# Minibinder mutations against a Bacteroidota lipocalin-like protein

The target is a lipocalin-like domain-containing protein from Bacteroidota.

Target sequence: MKTLLAGFAVAIAALACTNGSAEQSTTTPALVGTWQLQRGTLIEKGDTTVTDYTKKVSFIKIINDTHFAFMQHDLNKGADSTAVFVAGGGRYELNGNQYTEHLEYCNDRQWEGHDFTFTITLKGDTLVQQGVEKIEKAGIDRLNIEQYVRVKP

Starting binder sequence: SEERKERLAELLAIFREYLDYVSNDGDPADDPELQEKAAEAALEFFENYTAEEVREFLREYRRQRG

A model of the two together, with the target as the first chain:
Amino acid sequence: MKTLLAGFAVAIAALACTNGSAEQSTTTPALVGTWQLQRGTLIEKGDTTVTDYTKKVSFIKIINDTHFAFMQHDLNKGADSTAVFVAGGGRYELNGNQYTEHLEYCNDRQWEGHDFTFTITLKGDTLVQQGVEKIEKAGIDRLNIEQYVRVKP
Amino acid sequence: SEERKERLAELLAIFREYLDYVSNDGDPADDPELQEKAAEAALEFFENYTAEEVREFLREYRRQRG
């Protein structure tokens, strides 16, 4: 399923914003770092799909005090039909456990200018990002769960 | 084991409950208990079940449910 490997840019097109007033103990300093995506889980009305990002691809997200950036590539140097390259970034806001990405830069230019809000959970070196993606024009209505581990210096 | 499969089914059901709530115009900010429940489920899901284990469960689940 080539679409799933290339679909991170699609996954960030969620129109379902979650603005929480519930405060969590997540802070900007704790979120800062480089994060390696391990697993993506898409939950839809009729199906659930799990993608193992530890095989055939590598996906990192870099978060500093003001901005996020992500990059994904296949591990075959783009040499066949499974070739993947995805990149994007922008400013983010963290309000309690509500993490909003302003996707200002994206290799798929149609996604630029969209905001995506996720609930995040930090536990040790594990970051979980989850949010509902709803794009009525494309018939998308799904929960996207992304699980990262911190990359050590 | 059957205990692990039952728990995995429960975790997936929590995720579907969260999706259903938001898909029916629920705001997660208005239900912090559900938001926390889904977040805790996501941590348990990641920490205790491999991607391959979940895929095998889903294949088996589809066969049994049609």

All structures and outcomes described here are model predictions, not experimental measurements.

## Helices 1 and 2 and the adjoining loops

The first trial applies P28R to the starting design, which serves as the initial reference. Binder Pro28 lies in a loop and has no persistent contact with the target. The mutation is disfavored by the calculation. Arg28 finds no lasting partner either, while binder Tyr18 loses its packing on target Val132 and binder Gln35 its hydrogen bond to target Asn97. Removing a rigid proline may loosen the loop that positions the neighboring helices.

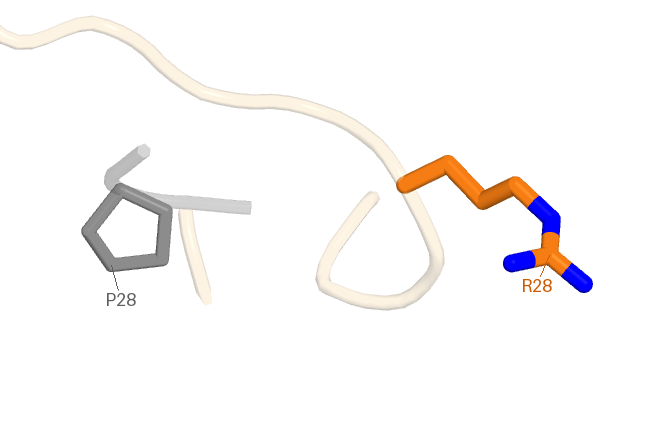
P28R, with the old binder overlaid on the new pose, the old side chain gray and the new one orange; target residues, blue in the close-ups, are too distant to appear here. These views use one predicted model apiece and draw its polar contacts as dashes; a bond that most other predictions lack is treated as absent in the text.

A39V enlarges a helix 2 residue that only grazes target Thr121 and Gln130. The variant scores above the starting design and becomes the reference. Val39 adds a light contact with target Thr119. Elsewhere, binder Leu19 gains packing on target Leu143, binder Phe46 trades target Gln38 and Thr126 for Arg39 and Val128, and the bond from binder Gln35 to target Asn97 disappears. The extra nonpolar bulk may help mainly by reseating the helix on the target's strands.

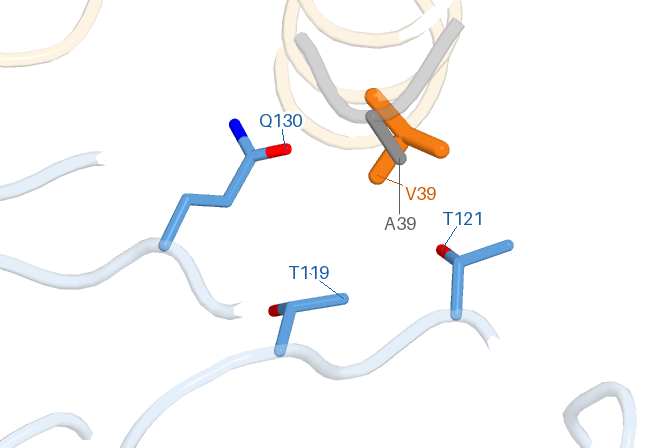
A39V with target Thr119, Thr121 and Gln130.

In helix 1, S23W replaces a serine that hydrogen-bonds to target Asp141 and, through a backbone bond, to Lys134. It is predicted to be severely damaging, and the binder no longer has a reliable placement. A large indole probably cannot fit where the small hydroxyl meets the aspartate.

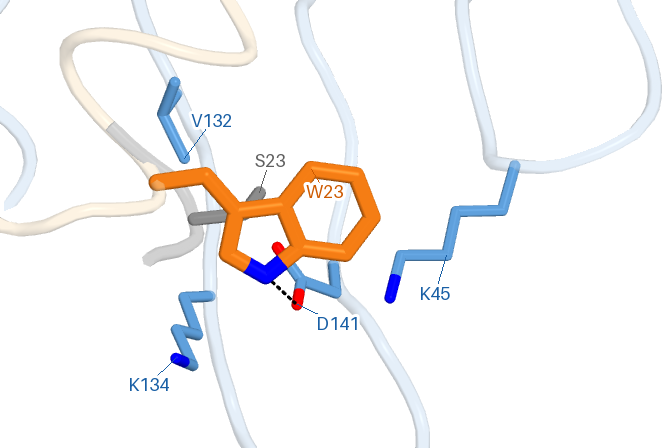
S23W with target Lys45, Val132, Lys134 and Asp141.

Y49E alters the loop between helices 2 and 3, where binder Tyr49 makes a backbone hydrogen bond to target Arg39. The variant comes out far behind in the prediction, with its docking uncertain. Glutamate could keep a backbone bond and might even pair with arginine, so the contacts do not explain the loss. The aromatic ring may support the binder's own fold.

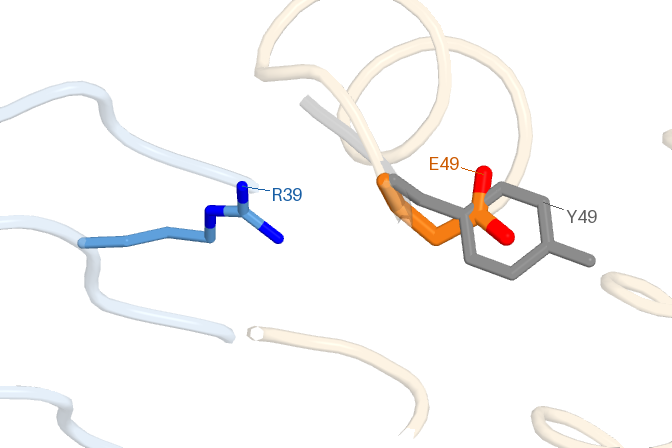
Y49E overlaid on the reference pose, with target Arg39.

## The target surface from Thr41 to Thr48

Binder Arg62, in helix 3, forms a salt bridge with target Asp47 and a hydrogen bond to the backbone of Thr48. The trial at this site, R62F, scores far below the reference. Phe62 merely brushes target Gly46, Asp47 and Thr48, and the backbone hydrogen bond between binder Ala38 and target Gln130 is also lost. An uncharged ring with no donor groups appears to be a poor match for this acidic spot.

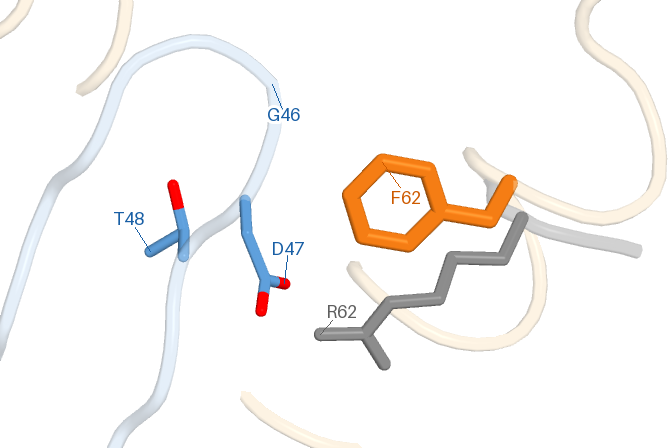
R62F with target Gly46, Asp47 and Thr48.

F45H changes a helix 2 phenylalanine that rests against target Thr41. The calculation favors it, and it joins A39V in the reference. His45 hydrogen-bonds to Thr41 and makes a backbone hydrogen bond with target Arg39, although binder Arg55 stops packing on target Val50. Histidine likely suits the site because it keeps a flat ring while giving the threonine hydroxyl a polar partner.

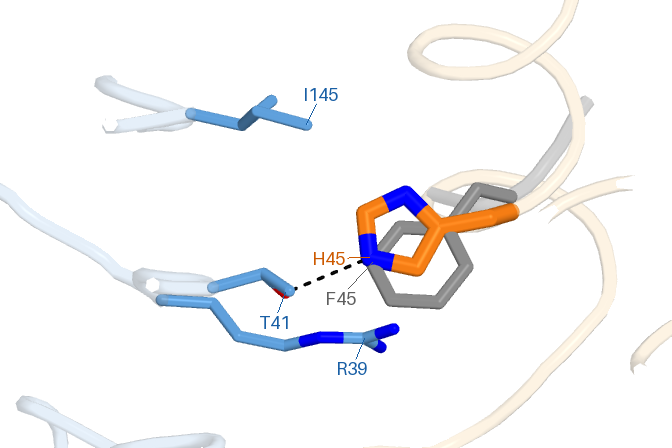
F45H with target Arg39, Thr41 and Ile145.

F15Y adds a hydroxyl to the helix 1 ring that lies against target Ile43, Leu143 and Ile145. The result is greatly inferior by the score, and no dependable binding mode emerges. These aliphatic side chains offer no hydrogen-bond partner, so the hydroxyl is probably both crowded and costly to bury.

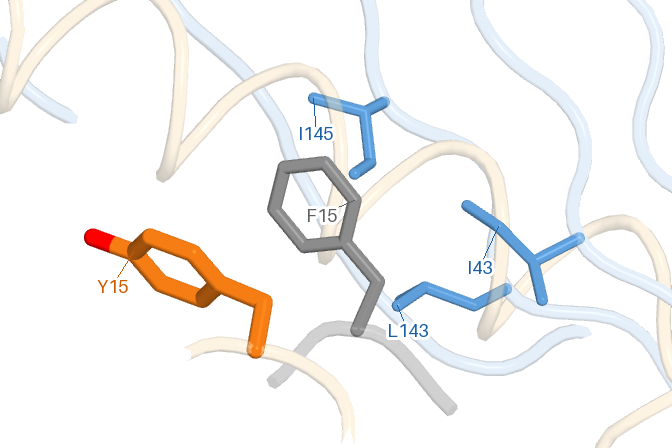
F15Y overlaid on the reference pose, with target Ile43, Leu143 and Ile145.

R62K returns to the binder arginine that engages target Asp47 and the Thr48 backbone. It scores about level with the reference, which keeps Arg62. Lys62 preserves the salt bridge but not the backbone hydrogen bond. Read alongside R62F, this suggests that the positive charge matters more than the additional bond.

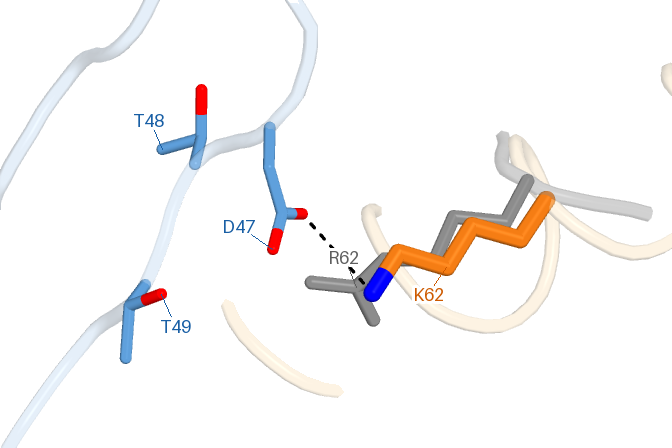
R62K with target Asp47, Thr48 and Thr49.

## Around target Lys134 and Val128

Binder Asp25, in the loop after helix 1, has only marginal contact with target Lys134. Its replacement in D25M is strongly disfavored by the calculation, which cannot place the binder with confidence. So faint a contact does not account for this. The aspartate may attract the lysine at a distance or stabilize the turn out of the helix.

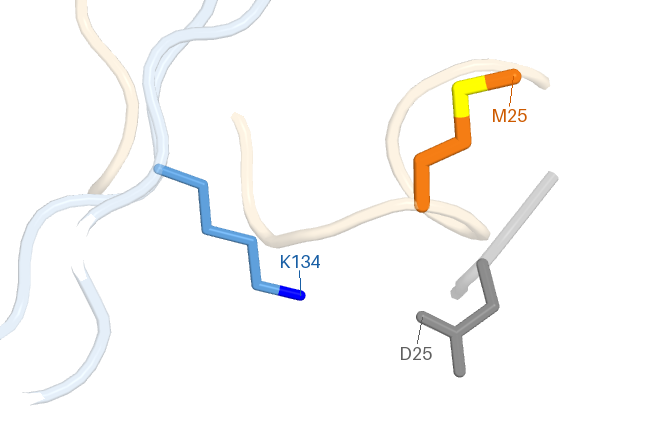
D25M overlaid on the reference pose, with target Lys134.

L43Y puts an aromatic side chain in helix 2, where binder Leu43 sits on target Thr121 and Val128. It is predicted to be tolerated, with essentially no change, and is not carried forward. Tyr43 keeps this packing, extends it to target Lys123, and hydrogen-bonds to both the side chain and backbone of Thr121. The site evidently has room, but the new bonds may only repay the cost of taking polar groups out of water.

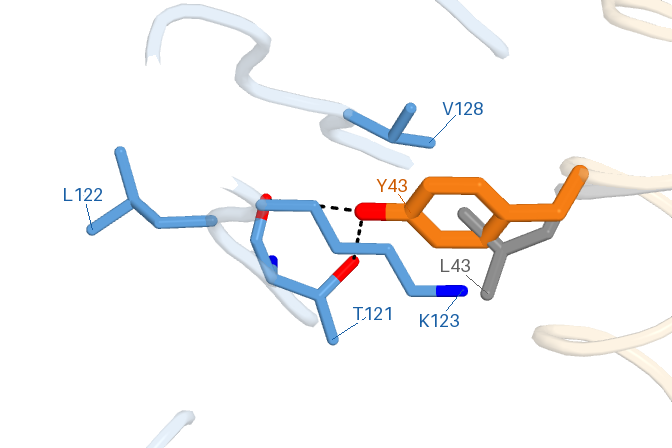
L43Y with target Thr121, Leu122, Lys123 and Val128.

Further along helix 2, binder Phe46 nestles among target Arg39, Val128, Ile145, Glu146 and Gln147. F46Y, which adds only a hydroxyl, falls far below the reference and leaves the complex poorly defined. The ring probably fits too closely to accept a polar group at its tip.

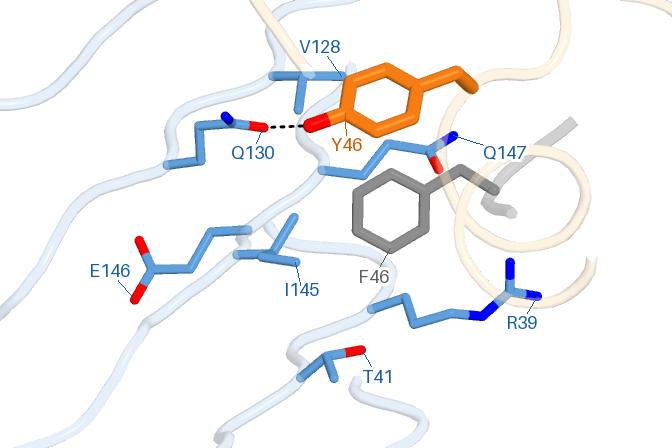
F46Y with target Arg39, Thr41, Val128, Gln130, Ile145, Glu146 and Gln147.

F46E exchanges the same ring, packed between target Arg39, Val128 and Ile145, for a carboxylate. The prediction puts it far behind and again gives no trustworthy docking. Any attraction to Arg39 seems unable to offset lost packing and a charge beside nonpolar residues. Both Phe46 variants point to a need for a snug, nonpolar side chain.

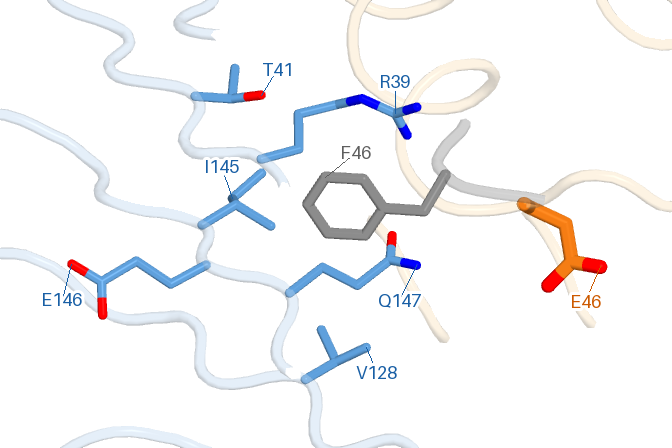
F46E with target Arg39, Thr41, Val128, Ile145, Glu146 and Gln147.

D25Q places a polar amide at the binder loop position that skims target Lys134. This mutation is predicted to be highly damaging, and the binder's position becomes uncertain. Since glutamine fares like methionine, polarity alone seems insufficient. The negative charge or short length of aspartate may be what counts, but these trials cannot separate the two.

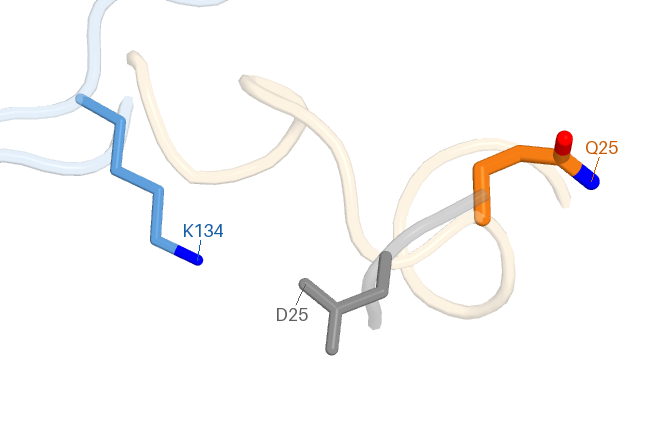
D25Q overlaid on the reference pose, with target Lys134.

## Helix 3, its preceding loop and helix 1

T50S removes a methyl group from binder Thr50, a loop residue in slight contact with target Arg39. The variant is superior by the score and becomes the reference, now A39V/F45H/T50S. Ser50 touches Arg39 just as lightly, and binder His45 loses its backbone hydrogen bond to that residue. The contacts therefore do not explain the gain. A small, unbranched hydroxyl side chain may better suit the start of helix 3.

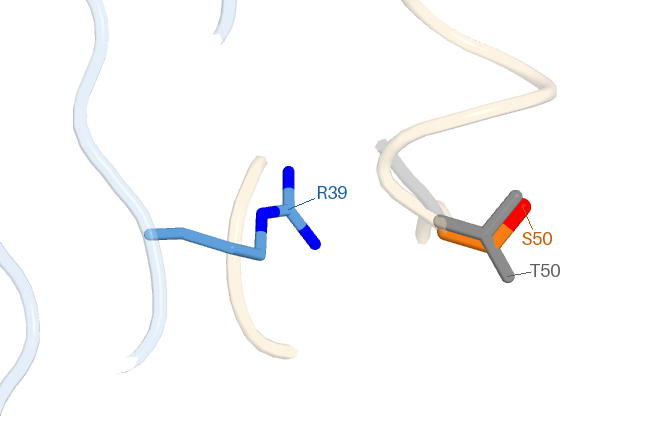
T50S with target Arg39.

Within helix 3, L58M replaces a leucine lying against target Thr48. The calculation shows no clear preference, so Leu58 stays. Met58 also packs on Thr48, while binder Leu12 loses its contact with that residue. Either medium-sized nonpolar side chain appears able to cover the threonine.

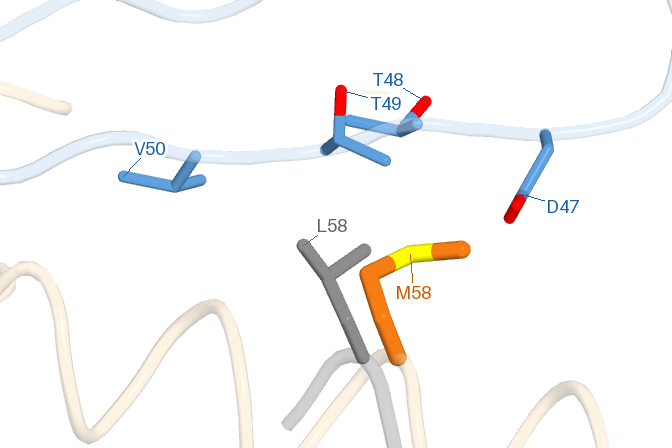
L58M with target Asp47, Thr48, Thr49 and Val50.

S50H introduces a ring at the binder serine that lightly touches target Arg39. It scores far below the reference, and the model settles on no reliable arrangement. Serine ranks above threonine here and histidine far below serine, a pattern consistent with limited space or with a role for a small hydroxyl in capping helix 3.

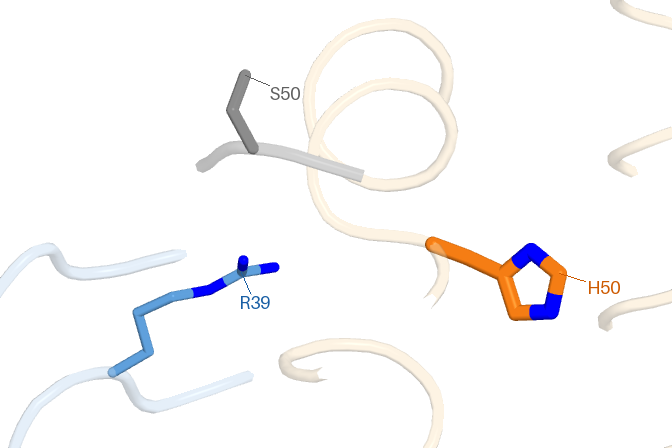
S50H overlaid on the reference pose, with target Arg39.

Y18S shortens the helix 1 tyrosine that leans on target Leu143. The variant is heavily disfavored, and its placement on the target is doubtful. Serine is probably too small to cover the leucine, and losing the ring may also weaken packing within the binder.

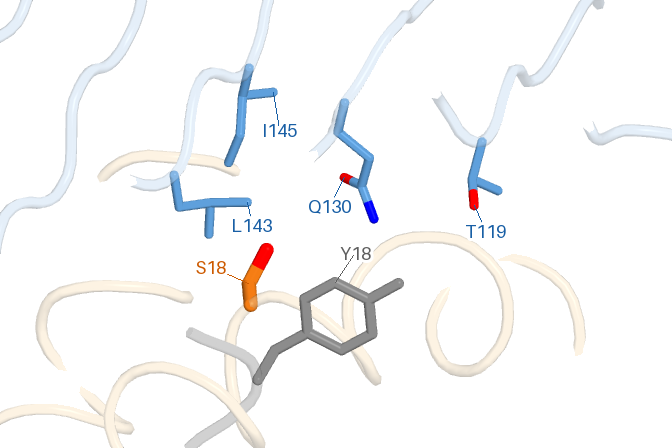
Y18S with target Thr119, Gln130, Leu143 and Ile145.

A51W enlarges the residue at the start of helix 3 that packs against target Arg39. It comes out behind in the prediction and is not retained. Trp51 keeps that contact and reaches target Val50, Thr51 and Asp52, and binder Leu58 gains packing on Val50. However, binder Arg55 loses its hydrogen bond to the Val50 backbone. The indole may shift the helix enough to outweigh the added contact.

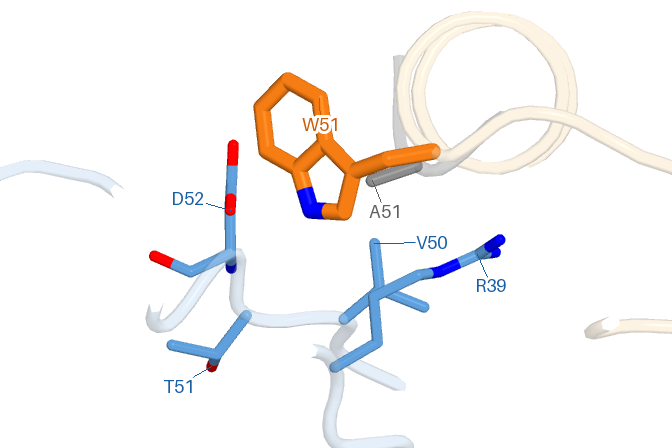
A51W with target Arg39, Val50, Thr51 and Asp52.

## The resulting design and the target's preferences

The best design overall is A39V/F45H/T50S. It scores far above the starting design, and its interface is predicted with confidence.

Final binder sequence: SEERKERLAELLAIFREYLDYVSNDGDPADDPELQEKAVEAALEHFENYSAEEVREFLREYRRQRG

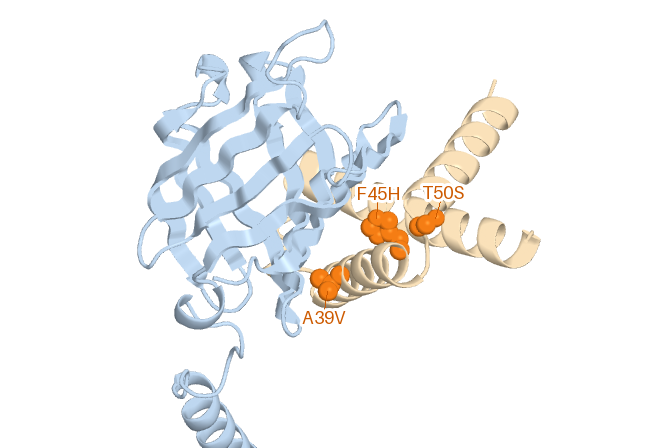
The final complex, with the target pale blue, the binder pale orange and the side chains that differ from the start as orange spheres.

The predictions favor nonpolar coverage of the target's strands, centered on Ile43, Val128, Leu143 and Ile145. Binder positions 15 and 46 do best with phenylalanine, and position 18 with tyrosine rather than serine. Binder Leu19 and Val22 extend this surface to target Val132, though neither is varied. Valine is preferred to alanine at binder position 39, while position 43 accepts leucine or tyrosine and position 58 leucine or methionine.

Around this core, the calculation favors matched polar groups: binder His45 against target Thr41, Ser23 against target Asp141, and arginine or lysine at position 62 against target Asp47. In the binder's loops it prefers Asp25, Pro28, Tyr49 and Ser50, possibly for their effect on the binder's own shape.

The changes to avoid, by these predictions, are a hydroxyl on Phe15 or Phe46, glutamate at 46 or 49, loss of the charge at 25 or 62, and bulky rings at 23, 50 or 51. Additional contacts alone do not ensure a better predicted binder.